Case study of a minibinder against methylated-DNA--[protein]-cysteine S-methyltransferase

The target, methylated-DNA--[protein]-cysteine S-methyltransferase from Alphaproteobacteria, had this sequence: MIAVSSRSHLHLLEFIDRKGLPSELKRLQITLKERIGIGRLPPSEQAAEELSHYFAARSSLFQTPLALSGSPFTQQVWHALRQIPAGETRSYSEVAREIGRPQATRAVARANGANQIALMIPCHRVIGADGSLTGYGGGLWRKQRLIEIERKLKERHQDQANGISA

The starting binder was: GSSDDDDDDPEYYNLSTEKGVEDMMEELEEYLGDDPELVKQLREAYEEFKKAAEAKGGAAAYNYDSRDFQIFLQKVMYLLLKKLARQ

Here is the predicted structure of the unmutated complex.
Amino acid sequence: MIAVSSRSHLHLLEFIDRKGLPSELKRLQITLKERIGIGRLPPSEQAAEELSHYFAARSSLFQTPLALSGSPFTQQVWHALRQIPAGETRSYSEVAREIGRPQATRAVARANGANQIALMIPCHRVIGADGSLTGYGGGLWRKQRLIEIERKLKERHQDQANGISA
Amino acid sequence: GSSDDDDDDPEYYNLSTEKGVEDMMEELEEYLGDDPELVKQLREAYEEFKKAAEAKGGAAAYNYDSRDFQIFLQKVMYLLLKKLARQ
Repeated sequence: MIAVSSRSHLHLLEFIDRKGLPSELKRLQITLKERIGIGRLPPSEQAAEELSHYFAARSSLFQTPLALSGSPFTQQVWHALRQIPAGETRSYSEVAREIGRPQATRAVARANGANQIALMIPCHRVIGADGSLTGYGGGLWRKQRLIEIERKLKERHQDQANGISA
Repeated sequence: GSSDDDDDDPEYYNLSTEKGVEDMMEELEEYLGDDPELVKQLREAYEEFKKAAEAKGGAAAYNYDSRDFQIFLQKVMYLLLKKLARQ
């Protein structure tokens, strides 16, 4: 994964195989109106540590400060996505209802696909109303793997909380 | 409908295939295209990967678990960041 941050916030977190990634990086530099240097600033270091724990199925906690660059509606969707716990999923219509916009399901889907900060804005946790994994632009194999990691996290928490049931 | 993020079109290259990697390389070369040293380094990284892949029996090297493929992807990531640093 590639991460771009300022001194205070993470601005981008993407998989290297993302189509249009170079264009997205170019737009980010224009939007920031700043030079982007090679290095590890505190938000990038924090993100790397949090991702290490996530892919080891040890924690889904992400506290790295995020810079969200989208319309007020898009940011509202992204904030709602961040409230979905690891191991749970929502439909696009459920997200639309949660933000008080029950008629905006298509707009929610567009906002979900516009996510620039993979995993930490968990767009992979939004699925079709029929339970289908369609609608995640990163391919079904990746969405399934991410959900499986999060299922392991949920099982680990239950084992710790309740002990091993006989 | 509201059941998909869009028309099931993938937003990612299929890096389990040579074609998918070549398609990604075309986009990356276009992005780096005004910096001939970075384009050269990108092409060298891919040729090194292909040479190592041929030595080990071919298409199986196109996967994220392959060490040679991981090395290639790390070099790609470094070159993208280096381009940003020069802009």

All structures and binding outcomes described here were computed, not measured.

Bearing Ser3→Lys, the binder was predicted to bind with unchanged strength, and the starting design remained the incumbent. Neither side chain made steady contact from this position in the binder's N-terminal loop, which probably left the new charge little to act on.

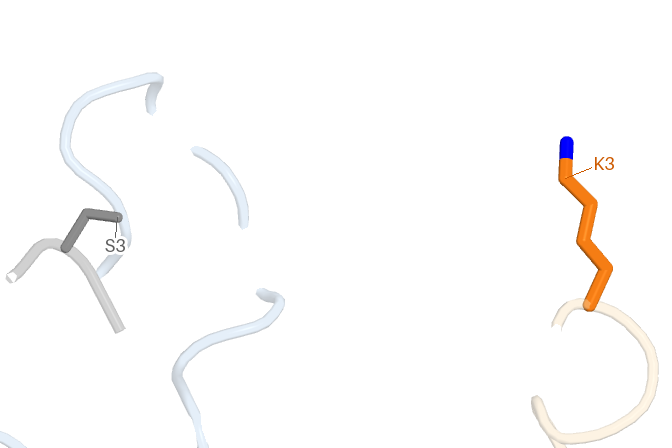
Ser3→Lys, with the old side chain gray and the new one orange; target residues, blue in these close-ups, are too distant to appear. Throughout, dashed lines are the polar contacts of just the one model drawn; some don't hold up in repeat predictions, and the text doesn't count them.

With Ser2→Glu, Pro10→Leu, Glu11→Met and Tyr12→Glu present, the binder's predicted hold loosened, and the edits were dropped. No reliable pose emerged. In the incumbent, the binder's Glu11 formed a salt bridge with the target's Arg18, while its Tyr12 lay against the target's Phe15, Asp17, Arg18 and Gly138. Trading that well-surrounded ring for a carboxylate was a plausible cause, but no edit was isolated.

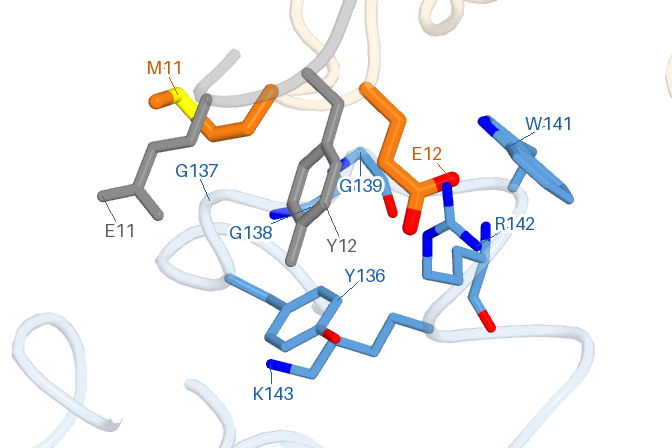
Tyr12→Glu and Glu11→Met, laid onto the earlier pose near the target's Tyr136, Gly137, Gly138 and Arg142.

The variant with Ser2→Ala, Asp4→Glu, Glu11→Phe and Tyr31→Gln performed on a par with the incumbent in the predictions and was not kept. Binder positions 2 and 4 stayed free of steady contacts. Phe11 gave up the salt bridge but rested against the target's Arg18, Gly113 and Tyr136, preserving a backbone hydrogen bond to its Lys19. In the binder's first helix, Gln31 touched the target's Pro22, as tyrosine had, and added a hydrogen bond to its Ser23. Gains and losses may have cancelled.

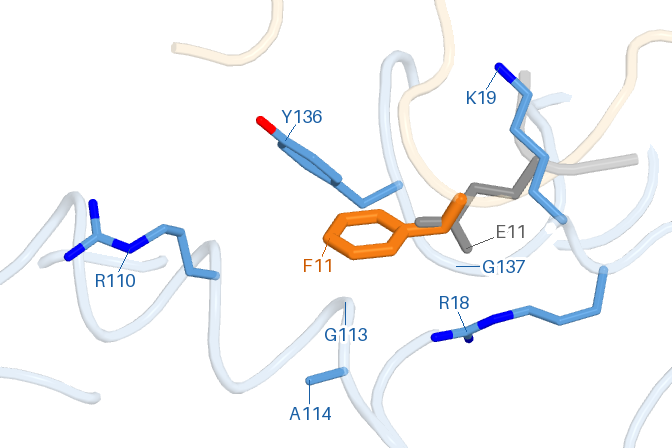
Glu11→Phe beside the target's Arg18, Lys19, Gly113 and Tyr136.

Carrying Pro10→Tyr and Leu84→Gln, the binder was expected to bind less strongly, so the incumbent stood. The complex could not be modelled with confidence. The binder's Pro10 had only grazed the target's Lys19, but proline also restrains a loop, and Leu84, in the binder's third helix, had made a nonpolar contact with the target's Leu25. Either loss could have mattered.

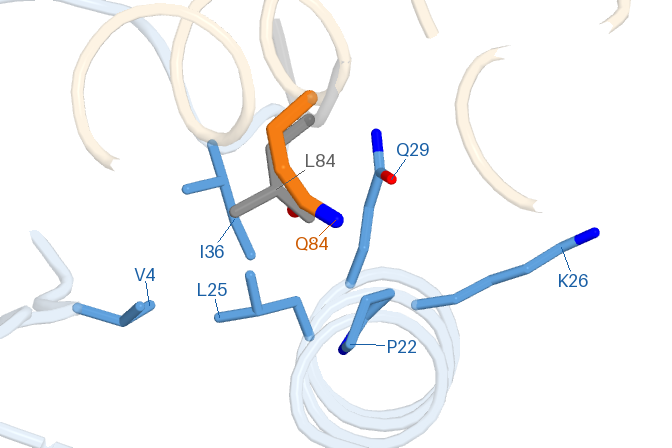
Leu84→Gln near the target's Val4, Leu25 and Gln29.

With Glu11→Ser, the predicted hold tightened, and this variant became the incumbent. The salt bridge to the target's Arg18 disappeared, while the backbone hydrogen bond to its Lys19 and the contact with its Gly137 survived. Next door, the binder's Tyr12 gained a hydrogen bond to the target's Glu14. As the phenylalanine variant had suggested, the charge pair seemed dispensable; a small side chain may have let the loop settle more comfortably.

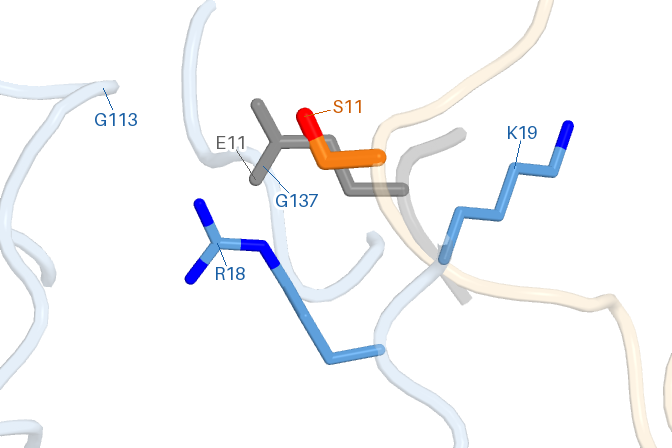
Glu11→Ser among the target's Arg18, Lys19, Gly113 and Gly137.

The Tyr64→Arg form was computed to match the incumbent and was set aside. In this binder loop, tyrosine had hydrogen-bonded to the target's Asp17 and Arg142 and leaned on its Trp141. Arginine bonded to the backbone of the target's Gly138 instead and still reached Trp141. Both side chains offer a flat surface to an indole ring, which may explain the even exchange.

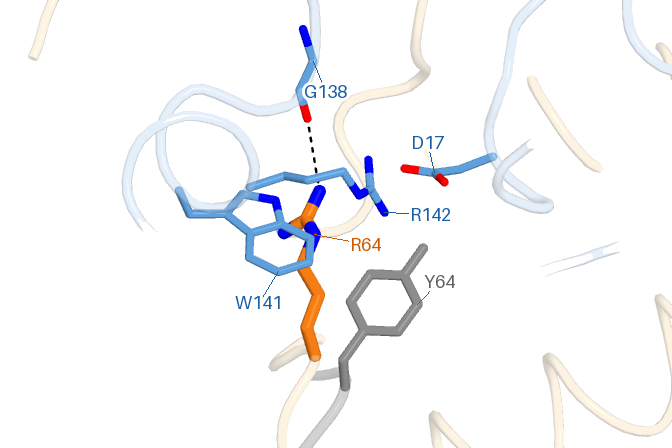
Tyr64→Arg with the target's Asp17, Gly138, Trp141 and Arg142.

Bearing Tyr13→Ala, the binder was predicted to bind far less strongly, and the edit was rejected. No dependable pose remained. The binder's Tyr13 had formed a backbone hydrogen bond with the target's Asp17 and lain against both Asp17 and Lys19 of that loop. Alanine can make the same backbone bond, so the ring presumably supplied the packing that held this segment in place.

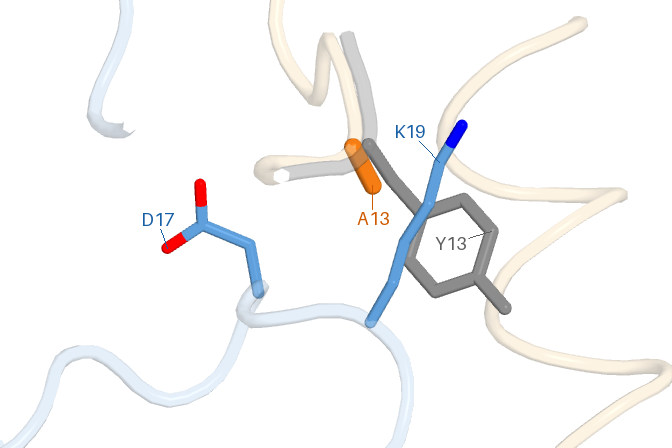
Tyr13→Ala, laid onto the earlier pose beside the target's Asp17 and Lys19.

With Met24→Trp and Met77→Gln together, the modelled hold tightened, and both edits passed into a new incumbent. In the binder's first helix, Met24 had touched only the target's Asp17; tryptophan also covered Ile16 and hydrogen-bonded to its backbone. In the third helix, Gln77 exchanged methionine's contact with the target's Ile2 for one with Ile16, and bonded to the backbone of the target's Met1. Both new side chains could combine packing with a hydrogen bond, although their separate contributions were unknown.

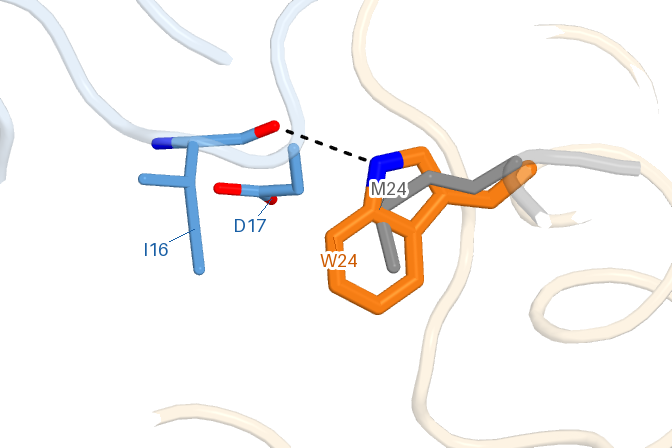
Met24→Trp against the target's Ile16 and Asp17.

The Glu27→Asp form performed far worse than the incumbent in the predictions and was discarded. Its placement on the target was uncertain. From the binder's first helix, glutamate had reached the backbone of the target's Gly20 with a hydrogen bond and rested on its Pro22. Aspartate has the same charge but is one methylene shorter and less favorable in a helix, so reach or helix stability probably mattered more than charge.

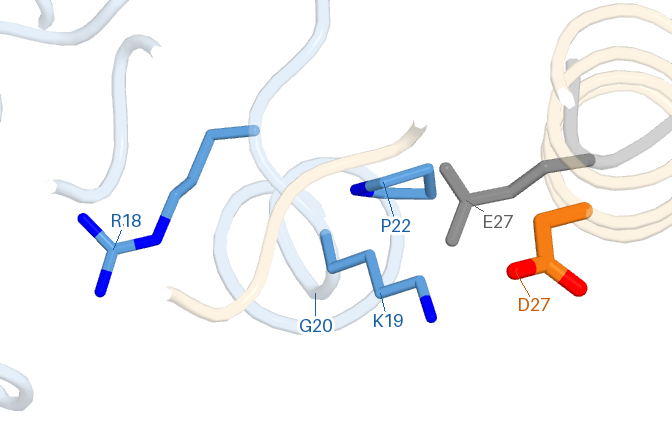
Glu27→Asp near the target's Lys19, Gly20 and Pro22.

Carrying Tyr31→Ile, the binder was expected to bind much more weakly, and the incumbent was retained. Again no trustworthy pose was found. The binder's tyrosine had spread across Pro22, Leu25 and Lys26 of a target helix. Since glutamine had been tolerated here in an earlier combination, a ring was perhaps not essential; the short, β-branched isoleucine may have lacked the reach or polar tip that the other two shared.

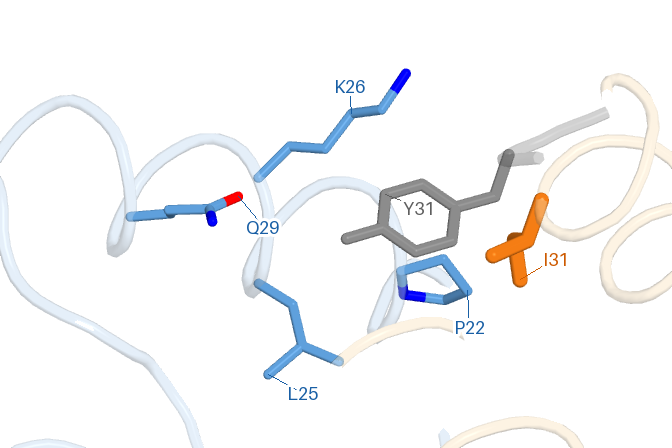
Tyr31→Ile facing the target's Pro22, Leu25, Lys26 and Gln29.

With Tyr12→His and Tyr13→Gln, the predicted hold loosened, and neither edit was kept. The binder's His12 touched only the target's Gly137, giving up tyrosine's hydrogen bond to Glu14 and its broad contact with Phe15, Asp17, Arg18 and Gly138. The binder's Gln13 still met the target's Asp17 and Lys19. The pose shifted, however, and the binder's Ser11 and Trp24 lost their hydrogen bonds to the target backbone, suggesting that one or both tyrosines had positioned the surrounding interface.

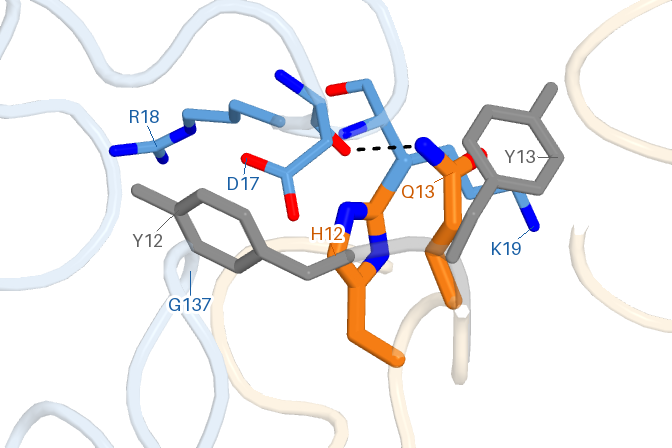
Tyr12→His and Tyr13→Gln with the target's Asp17, Arg18, Lys19 and Gly137, the old binder laid onto the new pose.

The Asp7→Glu form was computed to be about level with the incumbent, which stayed in place. Neither acid engaged the target steadily from this part of the binder's N-terminal loop. A methylene that had mattered greatly at binder position 27 apparently meant little where there was no partner.

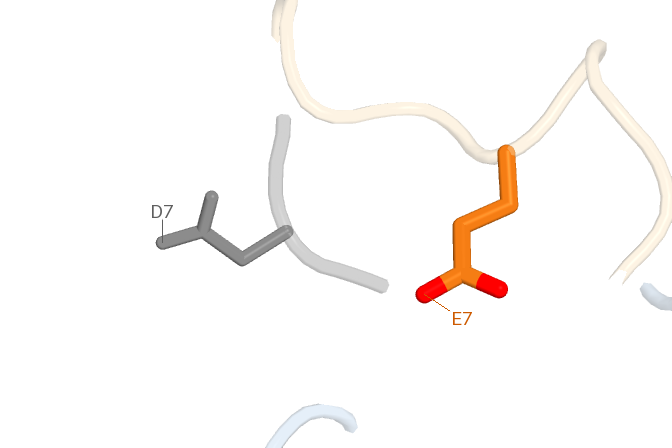
Asp7→Glu, with the old binder laid onto the new pose and no target residue close enough to draw.

Bearing Asp9→Gly, the binder was predicted to bind more strongly and became the incumbent. Aspartate had merely brushed the target's Tyr136, and glycine itself made only light contact with the target's Asn112, Gly113, Gly135 and Tyr136. The larger change lay with its neighbors: the binder's Pro10 and Tyr12 both gained backbone hydrogen bonds to the target's Gly137, and Pro10 settled against its Arg18. Glycine's small size and conformational freedom probably allowed the two backbones to pair.

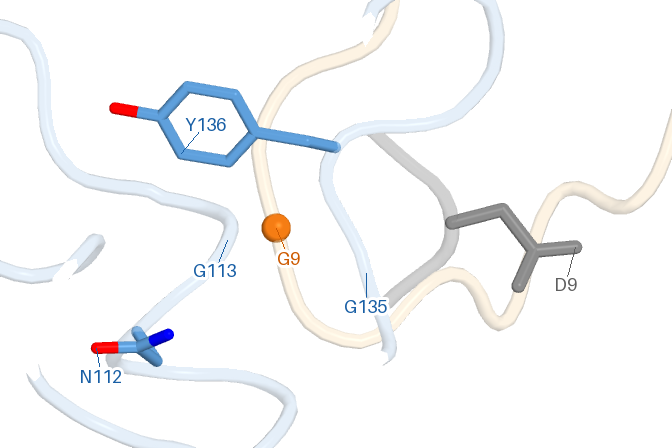
Asp9→Gly near the target's Asn112, Gly113, Gly135 and Tyr136, with the old binder laid onto the new pose.

With Pro10→Val and Leu84→Gly, the modelled hold slackened, and the pair was rejected. The binder's Val10 kept the backbone bond to the target's Gly137 and the contact with Tyr136, but touched Gly113 in place of Arg18 and Cys123. The binder's Gly84 only skimmed the target's Gln29 and Ile38, whereas leucine had pressed against Leu25 and Ile38. Glycine also tends to destabilize helices, but the cost could not be assigned to either edit alone.

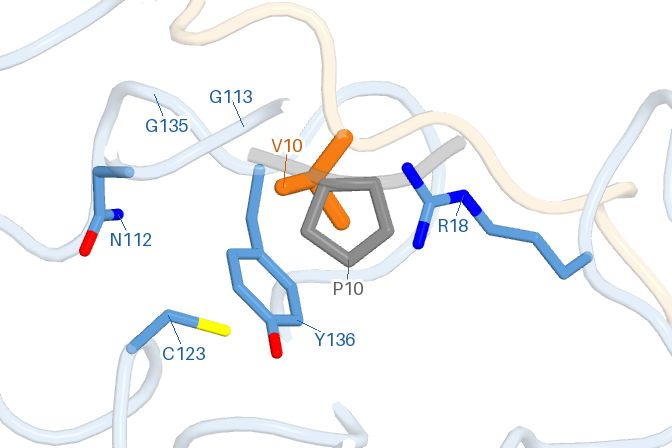
Pro10→Val among the target's Arg18, Gly113, Cys123 and Tyr136.

The Leu73→Lys form outperformed the incumbent in the predictions and replaced it. From the binder's third helix, leucine had by now scarcely reached the target's Ile16, whereas lysine lay against it. Elsewhere, the binder's Asp65 gained a salt bridge with the target's Arg145, and the binder's Tyr64 lost its hydrogen bond to the target's Asp17. Lysine's long hydrocarbon stem may have provided packing while leaving its charge exposed to water.

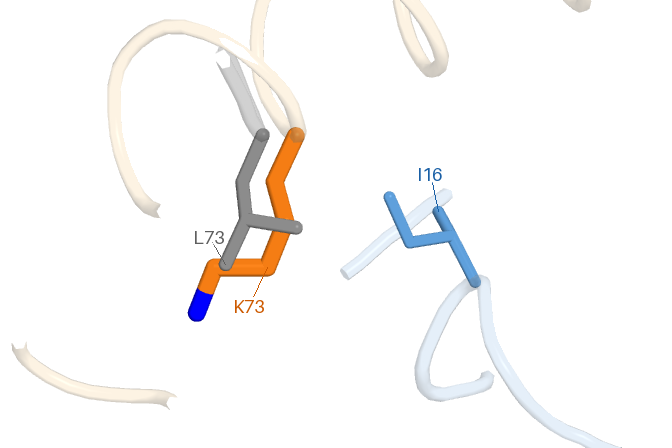
Leu73→Lys beside the target's Ile16.

Carrying Tyr64→Arg on this newer background, the binder was expected to bind with unchanged strength, and the edit was again left out. Both side chains rested on the target's Trp141, but arginine also brought its positive charge near the target's Arg145. Any repulsion was apparently small or offset.

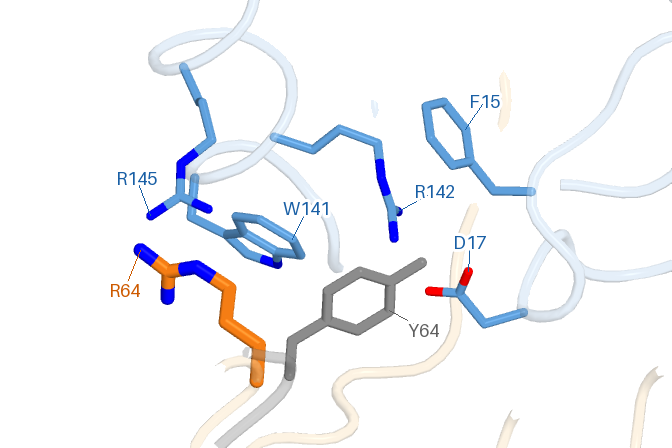
Tyr64→Arg near the target's Trp141, Arg142 and Arg145.

With Ser16→Asn, Leu28→Ile, Tyr64→Arg and Phe69→Met, the predicted hold tightened, and all four edits were carried forward. Binder positions 16 and 69 had no steady target contact before or after, and position 28 continued to graze the target's Pro22. The binder's Arg64 sat on the target's Trp141, near Arg145, as it had when tried alone without benefit. The contacts did not explain the gain, which may have arisen within the binder's own fold.

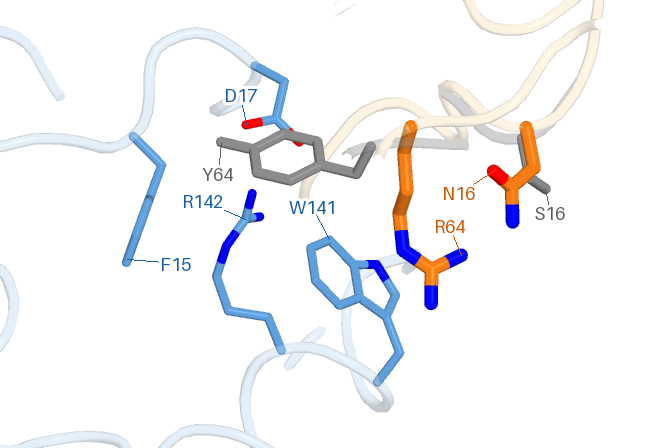
Tyr64→Arg and Ser16→Asn with the target's Phe15, Asp17, Trp141 and Arg142.

That variant was the best overall, with a confidently modelled interface and far stronger predicted binding than the starting design. Its sequence was: GSSDDDDDGPSYYNLNTEKGVEDWMEEIEEYLGDDPELVKQLREAYEEFKKAAEAKGGAAAYNRDSRDMQIFKQKVQYLLLKKLARQ

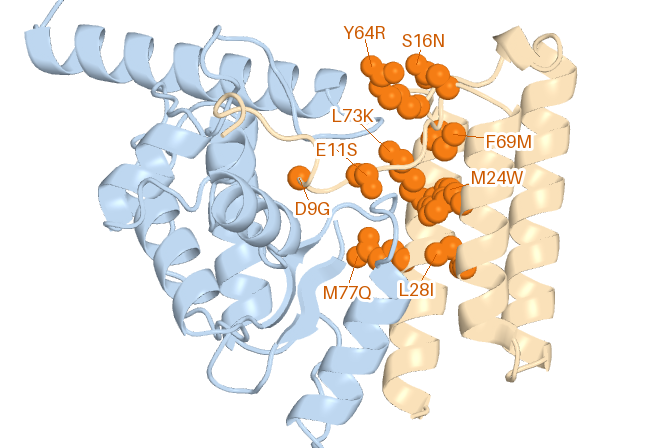
The final complex, with the target pale blue, the binder pale orange and the side chains that differ from the start as orange spheres.

For this target, the predictions favored a binder loop that paired its backbone with the target's Asp17, Lys19, Gly135 and Gly137. In that loop they favored glycine at position 9, a small serine at 11 and tyrosine at 13. Pro10 and Tyr12 also appeared worth keeping, although they were replaced only alongside other edits.

The binder's helices carried much of the remaining interface. The favored design surrounded the target's Ile16 with Trp24, Lys73, Val76, Gln77 and Leu80, and laid Leu81 and Leu84 against the target's nonpolar Ile2, Val4, Leu25 and Ile38. It used the full length of glutamate at binder position 27 to reach the target's Gly20, and tyrosine at 31 to cover the helix beginning near the target's Pro22. Either tyrosine or arginine suited binder position 64, against the target's Trp141.

The predictions most strongly disfavored shortening the side chains at binder positions 13 and 27 or placing isoleucine at 31. Edits at the uncontacted positions 3 and 7 offered little, and the salt bridge from position 11 was not worth preserving. Close backbone pairing and side chains of suitable reach appeared to count for more than matching charges.